Nanobody mutants against a DUF1292 domain-containing protein from Eubacteriales

The target is a DUF1292 domain-containing protein from Eubacteriales, and the binder is a nanobody.

Target sequence: MLEIKTSSGFEIEINEQVLDNMELIDALSELEDNEFAISKVTLLVLGKEGKKRLYDHLRREDGTVPVQKVADEIGEIFTSQTGEAGKN

Starting nanobody, numbered sequentially along the chain: DVQLVESGGGLVQAGGSLGLSCAASGTISVNLGAGWYRQAPGKQREMVATSSIFSPPQYADSAKGRFTISRDNAKNTVYLQMNSLKPEDTAVYYCNYVVLLSDGSLGEYWGQGTQVTVSS

The predicted pose of the binder on its target:
Amino acid sequence: MLEIKTSSGFEIEINEQVLDNMELIDALSELEDNEFAISKVTLLVLGKEGKKRLYDHLRREDGTVPVQKVADEIGEIFTSQTGEAGKN
Amino acid sequence: DVQLVESGGGLVQAGGSLGLSCAASGTISVNLGAGWYRQAPGKQREMVATSSIFSPPQYADSAKGRFTISRDNAKNTVYLQMNSLKPEDTAVYYCNYVVLLSDGSLGEYWGQGTQVTVSS
Repeated sequence: MLEIKTSSGFEIEINEQVLDNMELIDALSELEDNEFAISKVTLLVLGKEGKKRLYDHLRREDGTVPVQKVADEIGEIFTSQTGEAGKN
Repeated sequence: DVQLVESGGGLVQAGGSLGLSCAASGTISVNLGAGWYRQAPGKQREMVATSSIFSPPQYADSAKGRFTISRDNAKNTVYLQMNSLKPEDTAVYYCNYVVLLSDGSLGEYWGQGTQVTVSS
């Protein structure tokens, strides 16, 4: 299990095996041409319950969930999983 | 194994332009993001521009309006077009990739750097 805390304060534990998933690779590849694929990526990474928790974390006072803020959080989750792989 | 090769650096007069490129070799399933960073002598390395599949391109304030990051996924290459260059842009420029590899692992890679020198 990976423990994740983003700069916005969102916290979740995810199974490392979610990254070894062809459907996730397909959804990430689609995302460059279709911003709506972020919904599918979010589900594949966080699961149903985790997706709900992220949406509730980002929800505005008017009840809406900003699309770009969701994408930014998912991107941060991925970048936090890269190791301190080397400098050149 | 992924390797990054930067090119396009050199000497240019103030007001001129340069295009940098950073080509990745090896097997990449998805390029999640790439960026250009620079380091001048005696200064810390700083972000110049980033490109991500999750957000619009981001630029440092010093680069906005003058620099443009772009990518060609078919060539696994990321570019930085630098216009209206100033002596203050003199630095070693490094590219950085964050990728999803074919085995499902994530990797972060850096190039060796290319020198950009802007003369007055």

Everything below, structures and outcomes alike, is computed; nothing here has been measured in an assay.

The first mutant carries a single replacement in CDR3, Val98Asp. Its predicted affinity is higher than that of the starting design, so Asp98 enters the baseline. Val98 rests against the target's Thr82, a polar residue on a helix. Asp98 keeps that contact and adds a hydrogen bond to the same threonine. A likely reason for the gain is polarity: an acidic side chain can answer the threonine's hydroxyl, which valine cannot.

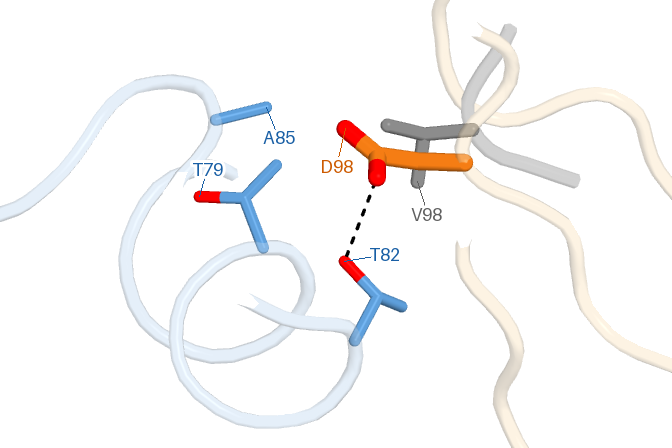
Close-up of Val98Asp with target residues Thr79, Thr82 and Ala85; the old side chain is gray, the new one orange and the target's residues blue. Throughout, dashed lines are the polar contacts of just the one model drawn; the text counts only contacts that most of the models share.

The next mutant has Ile53Trp, in CDR2. Predicted binding is far weaker, and the baseline stays as it was. Ile53 sits against Leu28, Leu31 and Glu32 on a target helix. With Trp53 the model no longer places the nanobody reliably, so there are no new contacts to read. Tryptophan is much larger than isoleucine, and it may simply be too big for this spot.

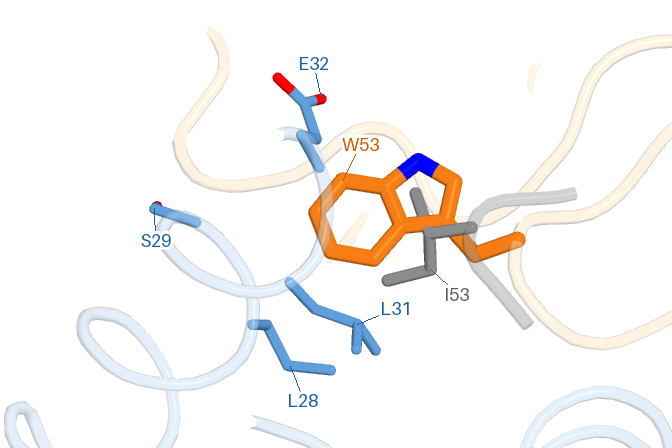
Close-up of Ile53Trp with target residues Leu28, Ser29, Leu31 and Glu32.

Three replacements come together in the following mutant: Ser29Thr in CDR1, with Asp103Tyr and Gly107Tyr in CDR3. Its predicted affinity is lower, and none of the three is kept. Thr29 still touches the target's Ile25, as Ser29 did, and Tyr103 is no closer to Asp20 than the aspartate was. Tyr107 does gain a contact, with Ala85. Elsewhere, Val30 loses Ile25, Ile53 loses Leu28, and Arg71 of the framework loses its salt bridge with Glu32. The new aromatic contact apparently does not repay those losses, though which replacement causes them cannot be told.

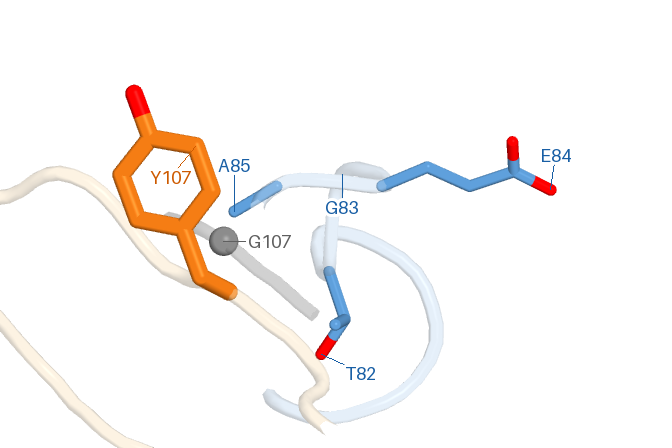
Close-up of Gly107Tyr with target residues Thr82, Gly83, Glu84 and Ala85.

Another triple mutant combines Pro57Lys in CDR2 with Asp98Ile and Glu108Asn in CDR3. Predicted binding is far weaker, and the baseline is unchanged. Pro57 has no steady contact with the target, whereas Asp98 and Glu108 both lie against Thr82, Asp98 with its hydrogen bond. No dependable pose comes out for the mutant. Asp98Ile removes the acid that helped earlier, which may contribute, but the three effects cannot be separated.

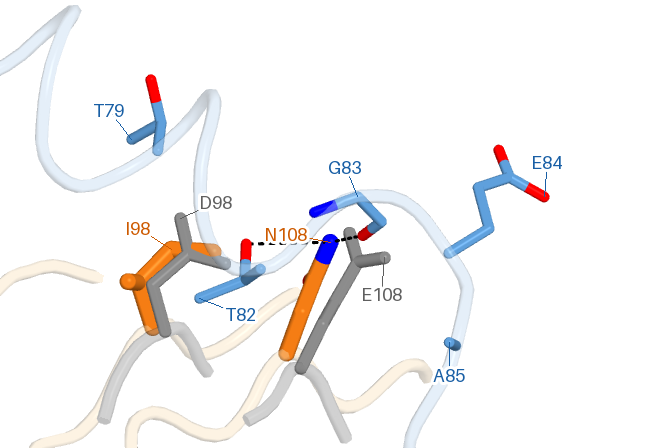
Close-up of Glu108Asn and Asp98Ile with target residues Thr79, Thr82, Gly83, Glu84 and Ala85.

Next come Phe54Leu in CDR2 and two CDR3 replacements, Leu100Tyr and Gly107His. This mutant also has far lower predicted affinity, and the baseline stands. Phe54 is surrounded by the target's Leu28, Leu31, Ile38, Ile74, Gly75 and Phe78, and its backbone hydrogen-bonds to Gln68. Leu100 and Gly107 have only slight contacts, the first near Leu19, Ile25 and Leu28, the second near Thr82. The modelled complex is too uncertain to show what replaces them, and this mutant alone does not say which change matters most.

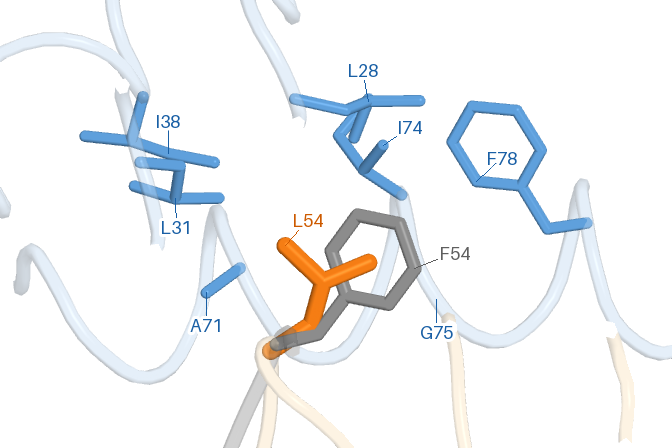
Close-up of Phe54Leu with target residues Leu28, Leu31, Ile38, Ala71, Ile74, Gly75 and Phe78.

Phe54Leu is then made by itself. Predicted binding is again far weaker, and Phe54 remains in the baseline. This mutant isolates the position: losing the phenylalanine is enough to cost the model its reliable pose, whatever Tyr100 and His107 added before. Leucine is also hydrophobic, but it is smaller and has no aromatic ring, so it probably fills the greasy surroundings of Phe54 less well.

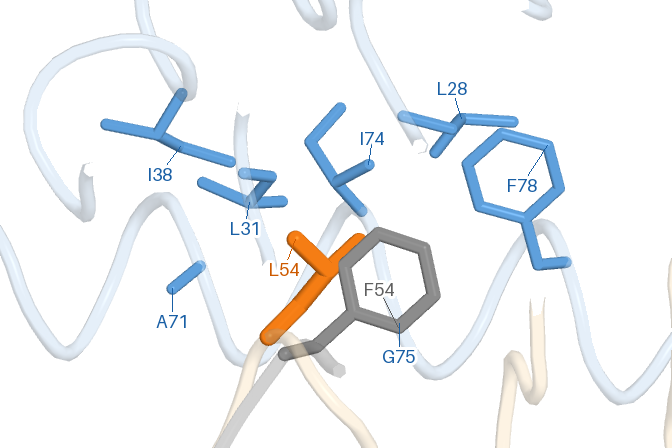
Close-up of the single replacement Phe54Leu with target residues Leu28, Leu31, Ile38, Ala71, Ile74, Gly75 and Phe78.

A further mutant joins Ser55Leu in CDR2 to Asn96Val and Leu106Ser in CDR3. The predicted affinity is far lower, and all three are dropped. Ser55 lies at the margin, near Gln68 and Asp72, and Asn96 has no steady contact. Leu106 is much more involved, touching Leu19, Phe78, Gln81 and Thr82. No trustworthy interface remains in the model. Exchanging leucine for small, polar serine is a plausible source of the loss, but the other two changes may share in it.

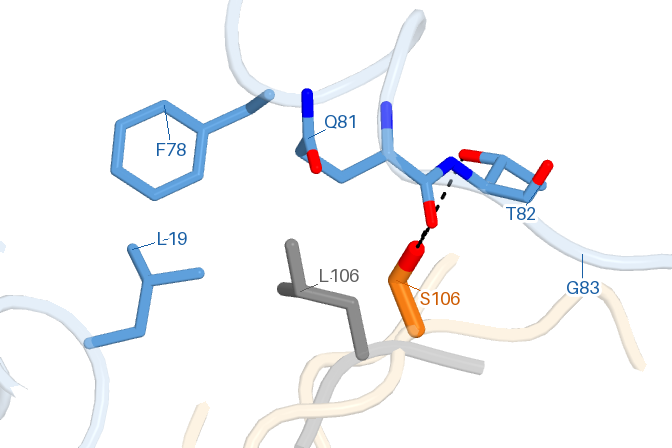
Close-up of Leu106Ser with target residues Leu19, Phe78, Gln81, Thr82 and Gly83.

The same CDR3 position is changed alone in Leu106Lys. Its predicted binding is weaker, though not drastically so, and Leu106 stays. Lys106 gives up the leucine's contacts with Leu19, Phe78, Gln81 and Thr82, and gains a hydrogen bond to the backbone of Phe78. Leu32 of CDR1 also loses Leu28 and Phe78, and the salt bridge between Arg71 and Glu32 disappears. One hydrogen bond seems a poor exchange for hydrophobic contact, as expected when a charged side chain replaces a greasy one.

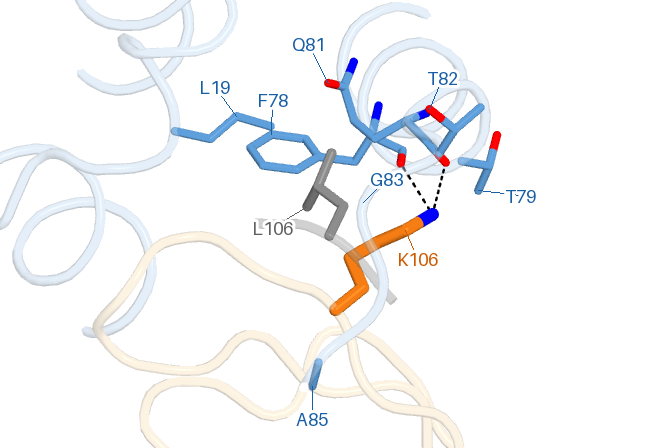
Close-up of Leu106Lys with target residues Leu19, Phe78, Thr79, Gln81, Thr82, Gly83 and Ala85.

In the next mutant the single replacement is Gly104Ser, in CDR3. Predicted affinity is higher, and Ser104 joins Asp98 in the baseline. Gly104 only grazes Leu19 and Asp20. Ser104 settles against Asp20, a loop residue of the target, and hydrogen-bonds to it, while the backbones of Glu108 and Thr82 form a hydrogen bond as well. The small polar side chain, where glycine has none, probably helps by meeting the polar aspartate.

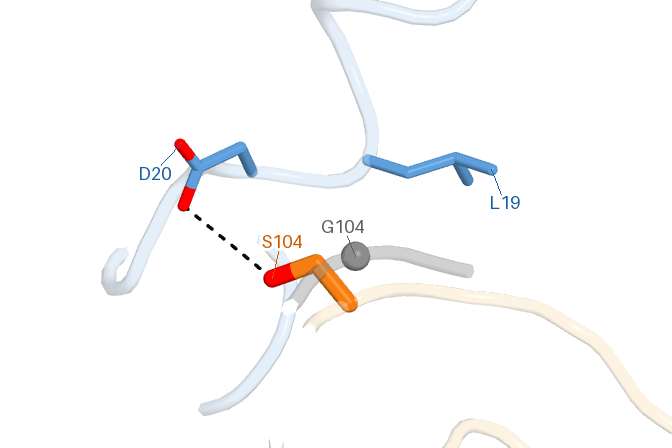
Close-up of Gly104Ser with target residues Leu19 and Asp20.

Gly107Leu, another single CDR3 replacement, follows. Predicted affinity is essentially unchanged, so the baseline keeps Gly107. The glycine has slight contact with Thr82 and Gly86, while Leu107 lies against Gly83 and Ala85. Ser104 gains Leu19, and the backbones of Leu106 and Glu108 now hydrogen-bond to that of Gly83. In return, Asp98 loses its hydrogen bond to Thr82, Ser104 loses the one to Asp20, and Glu108 loses its backbone bond to Thr82. The added hydrophobic contact and the lost polar ones may roughly cancel.

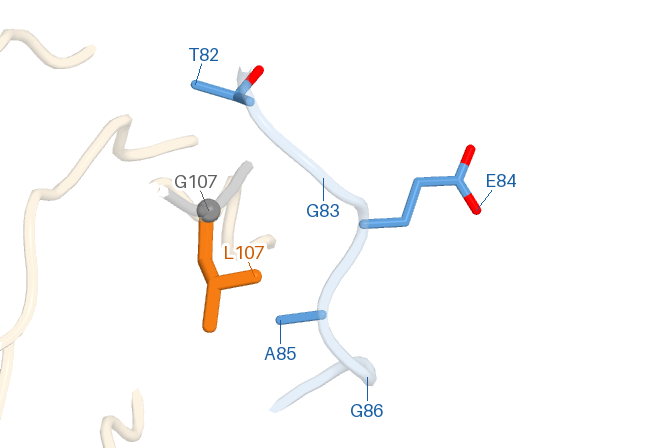
Close-up of Gly107Leu with target residues Thr82, Gly83, Glu84, Ala85 and Gly86.

The mutant after that holds Phe54Trp and Ser55Phe in CDR2 and Leu106Met in CDR3. Predicted binding is far weaker, and the baseline does not move. Phe54 and Leu106 have the broad hydrophobic contacts already described, and Ser55 is marginal. The model offers no reliable arrangement for the replacements. Two of them are bulkier than what they replace, so crowding is possible, but no single one can be blamed.

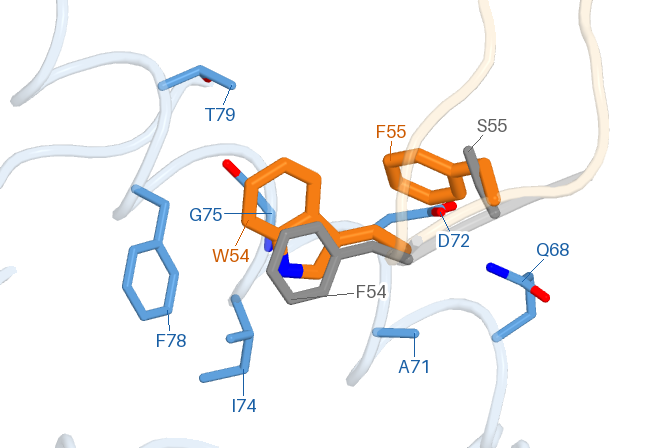
Close-up of Phe54Trp and Ser55Phe, laid onto the earlier design's pose, with target residues Gln68, Ala71, Asp72, Ile74, Gly75, Phe78 and Thr79.

Ser29Ala in CDR1 is next combined with Asp98Ile and Glu108Asp in CDR3. This mutant has lower predicted affinity, and the baseline is kept. Ala29 makes only slight contact, as Ser29 did. Ile98 touches Thr79 and Ala85 but loses Thr82 and the hydrogen bond to it. Asp108 also leaves Thr82, moving to Ala85 and hydrogen-bonding to the backbone of Ala85 and Gly86, while Trp110 gains Gly86. Isoleucine cannot replace the aspartate's polar link, which may explain part of the loss; the share of each change is unknown.

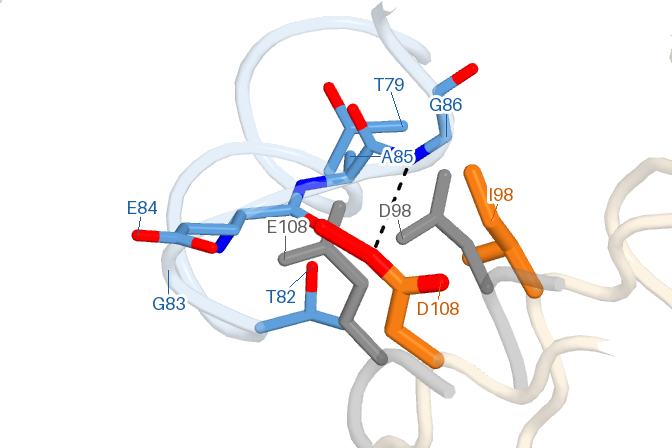
Close-up of Glu108Asp and Asp98Ile with target residues Thr79, Thr82, Gly83, Glu84, Ala85 and Gly86.

Ser29Met is a single CDR1 replacement. Its predicted binding is about as strong as the baseline's, and Ser29 stays. The serine only brushes Ile25, whereas Met29 makes fuller contact with it, as a longer, hydrophobic side chain might. Phe54, meanwhile, loses its contact with Ile38, which perhaps offsets the gain.

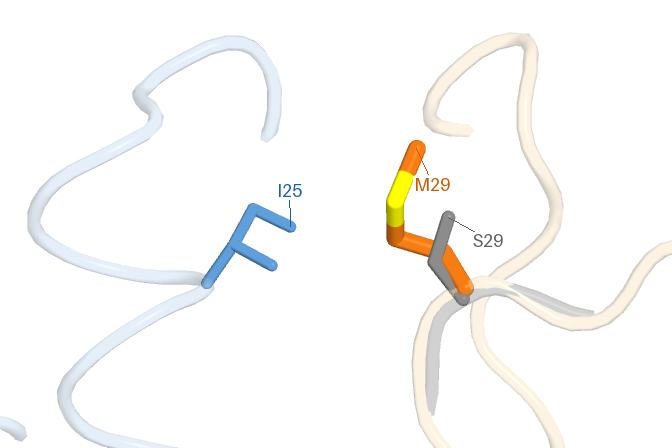
Close-up of Ser29Met with target residue Ile25.

The neighboring CDR1 residue is changed in Val30Trp. Predicted affinity is far lower, and Val30 is retained. Val30 sits against the target's Leu28. Once it becomes tryptophan, the predicted complex is no longer dependable. The extra bulk is the likeliest difficulty, since both side chains are largely hydrophobic.

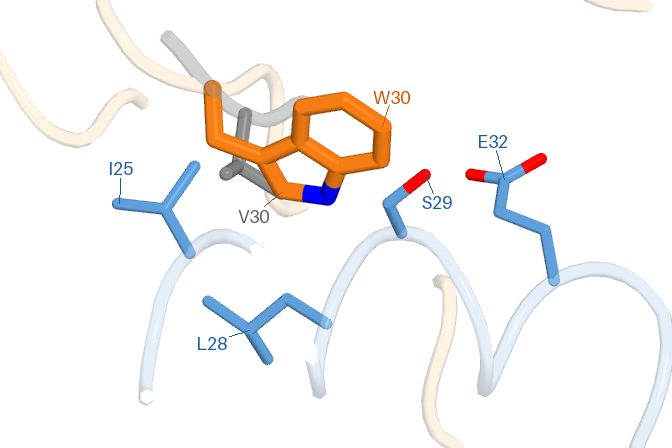
Close-up of Val30Trp with target residues Ile25, Leu28, Ser29 and Glu32.

Another mutant brings together Gly33Arg in CDR1 and Gly107Thr and Glu108Asp in CDR3. Its predicted binding is far stronger, and all three replacements enter the baseline. Arg33 reaches Thr79, which Gly33 did not, though it also lies near Lys87, a residue of like charge. Thr107 still has little contact. Asp108 keeps Thr82, including the backbone hydrogen bond, and adds a salt bridge with Lys87. Tyr37 and Asn96 also gain contact with Lys87, Asn96 through a hydrogen bond. The opposite charges of Asp108 and Lys87 probably help, but no mutant separates the three changes.

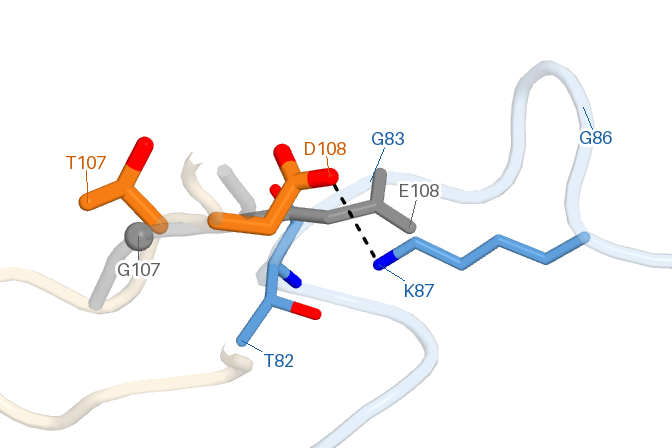
Close-up of Glu108Asp and Gly107Thr with target residues Thr82, Gly83, Gly86 and Lys87.

Ser105Thr, in CDR3, is a single replacement. It leaves predicted affinity much the same, and the baseline keeps Ser105. Neither side chain has a steady contact with the target, so one extra methyl group has little to act on.

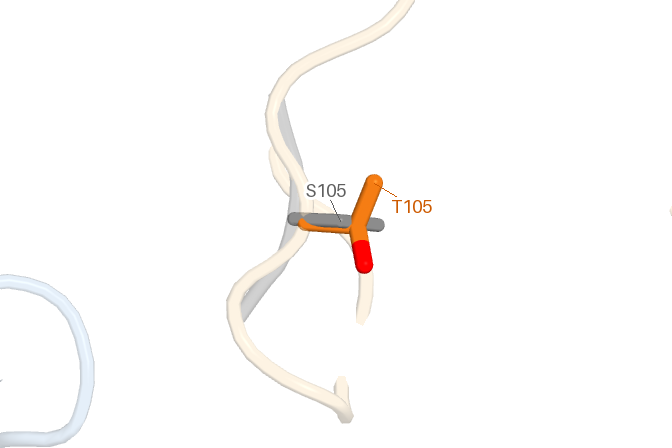
Close-up of Ser105Thr, with no target residue close enough to be drawn.

The overall best is therefore the baseline carrying Gly33Arg, Val98Asp, Gly104Ser, Gly107Thr and Glu108Asp. Its predicted affinity is far higher than the starting design's, and its modelled interface is confident.

Final sequence: DVQLVESGGGLVQAGGSLGLSCAASGTISVNLRAGWYRQAPGKQREMVATSSIFSPPQYADSAKGRFTISRDNAKNTVYLQMNSLKPEDTAVYYCNYDVLLSDSSLTDYWGQGTQVTVSS

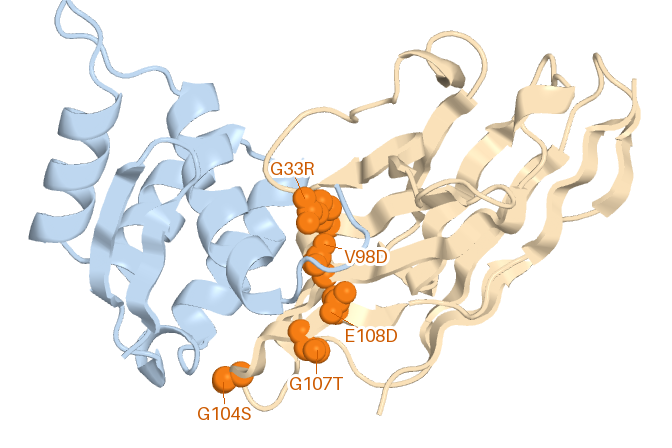
The whole final complex, with the target pale blue, the binder pale orange and the side chains that differ from the start as orange spheres.

The predictions favor a binder that joins a hydrophobic center to a polar, partly acidic edge. At the center, Phe54 meets Leu28, Leu31, Ile38, Ile74 and Phe78; leucine fails there alone, and tryptophan fails in company. Val30 and Ile53 favor aliphatic side chains of modest size, since tryptophan is strongly disfavored at each. Leu106 should stay hydrophobic: lysine alone weakens predicted binding, while serine and methionine appear only in losing groups. At the edge, Asp98 suits Thr82 and, in the final model, also pairs with Lys87. Ser104 is favored beside Leu19 and Asp20. Asp108 looks promising near Lys87, but its benefit is untested apart from Arg33 and Thr107, and it also occurs in a losing group that lacks Asp98. Positions 29 and 105 seem tolerant, and leucine at 107 changes little. The changes to avoid are extra bulk at 30 or 53, loss of the phenylalanine at 54, and charge at 106.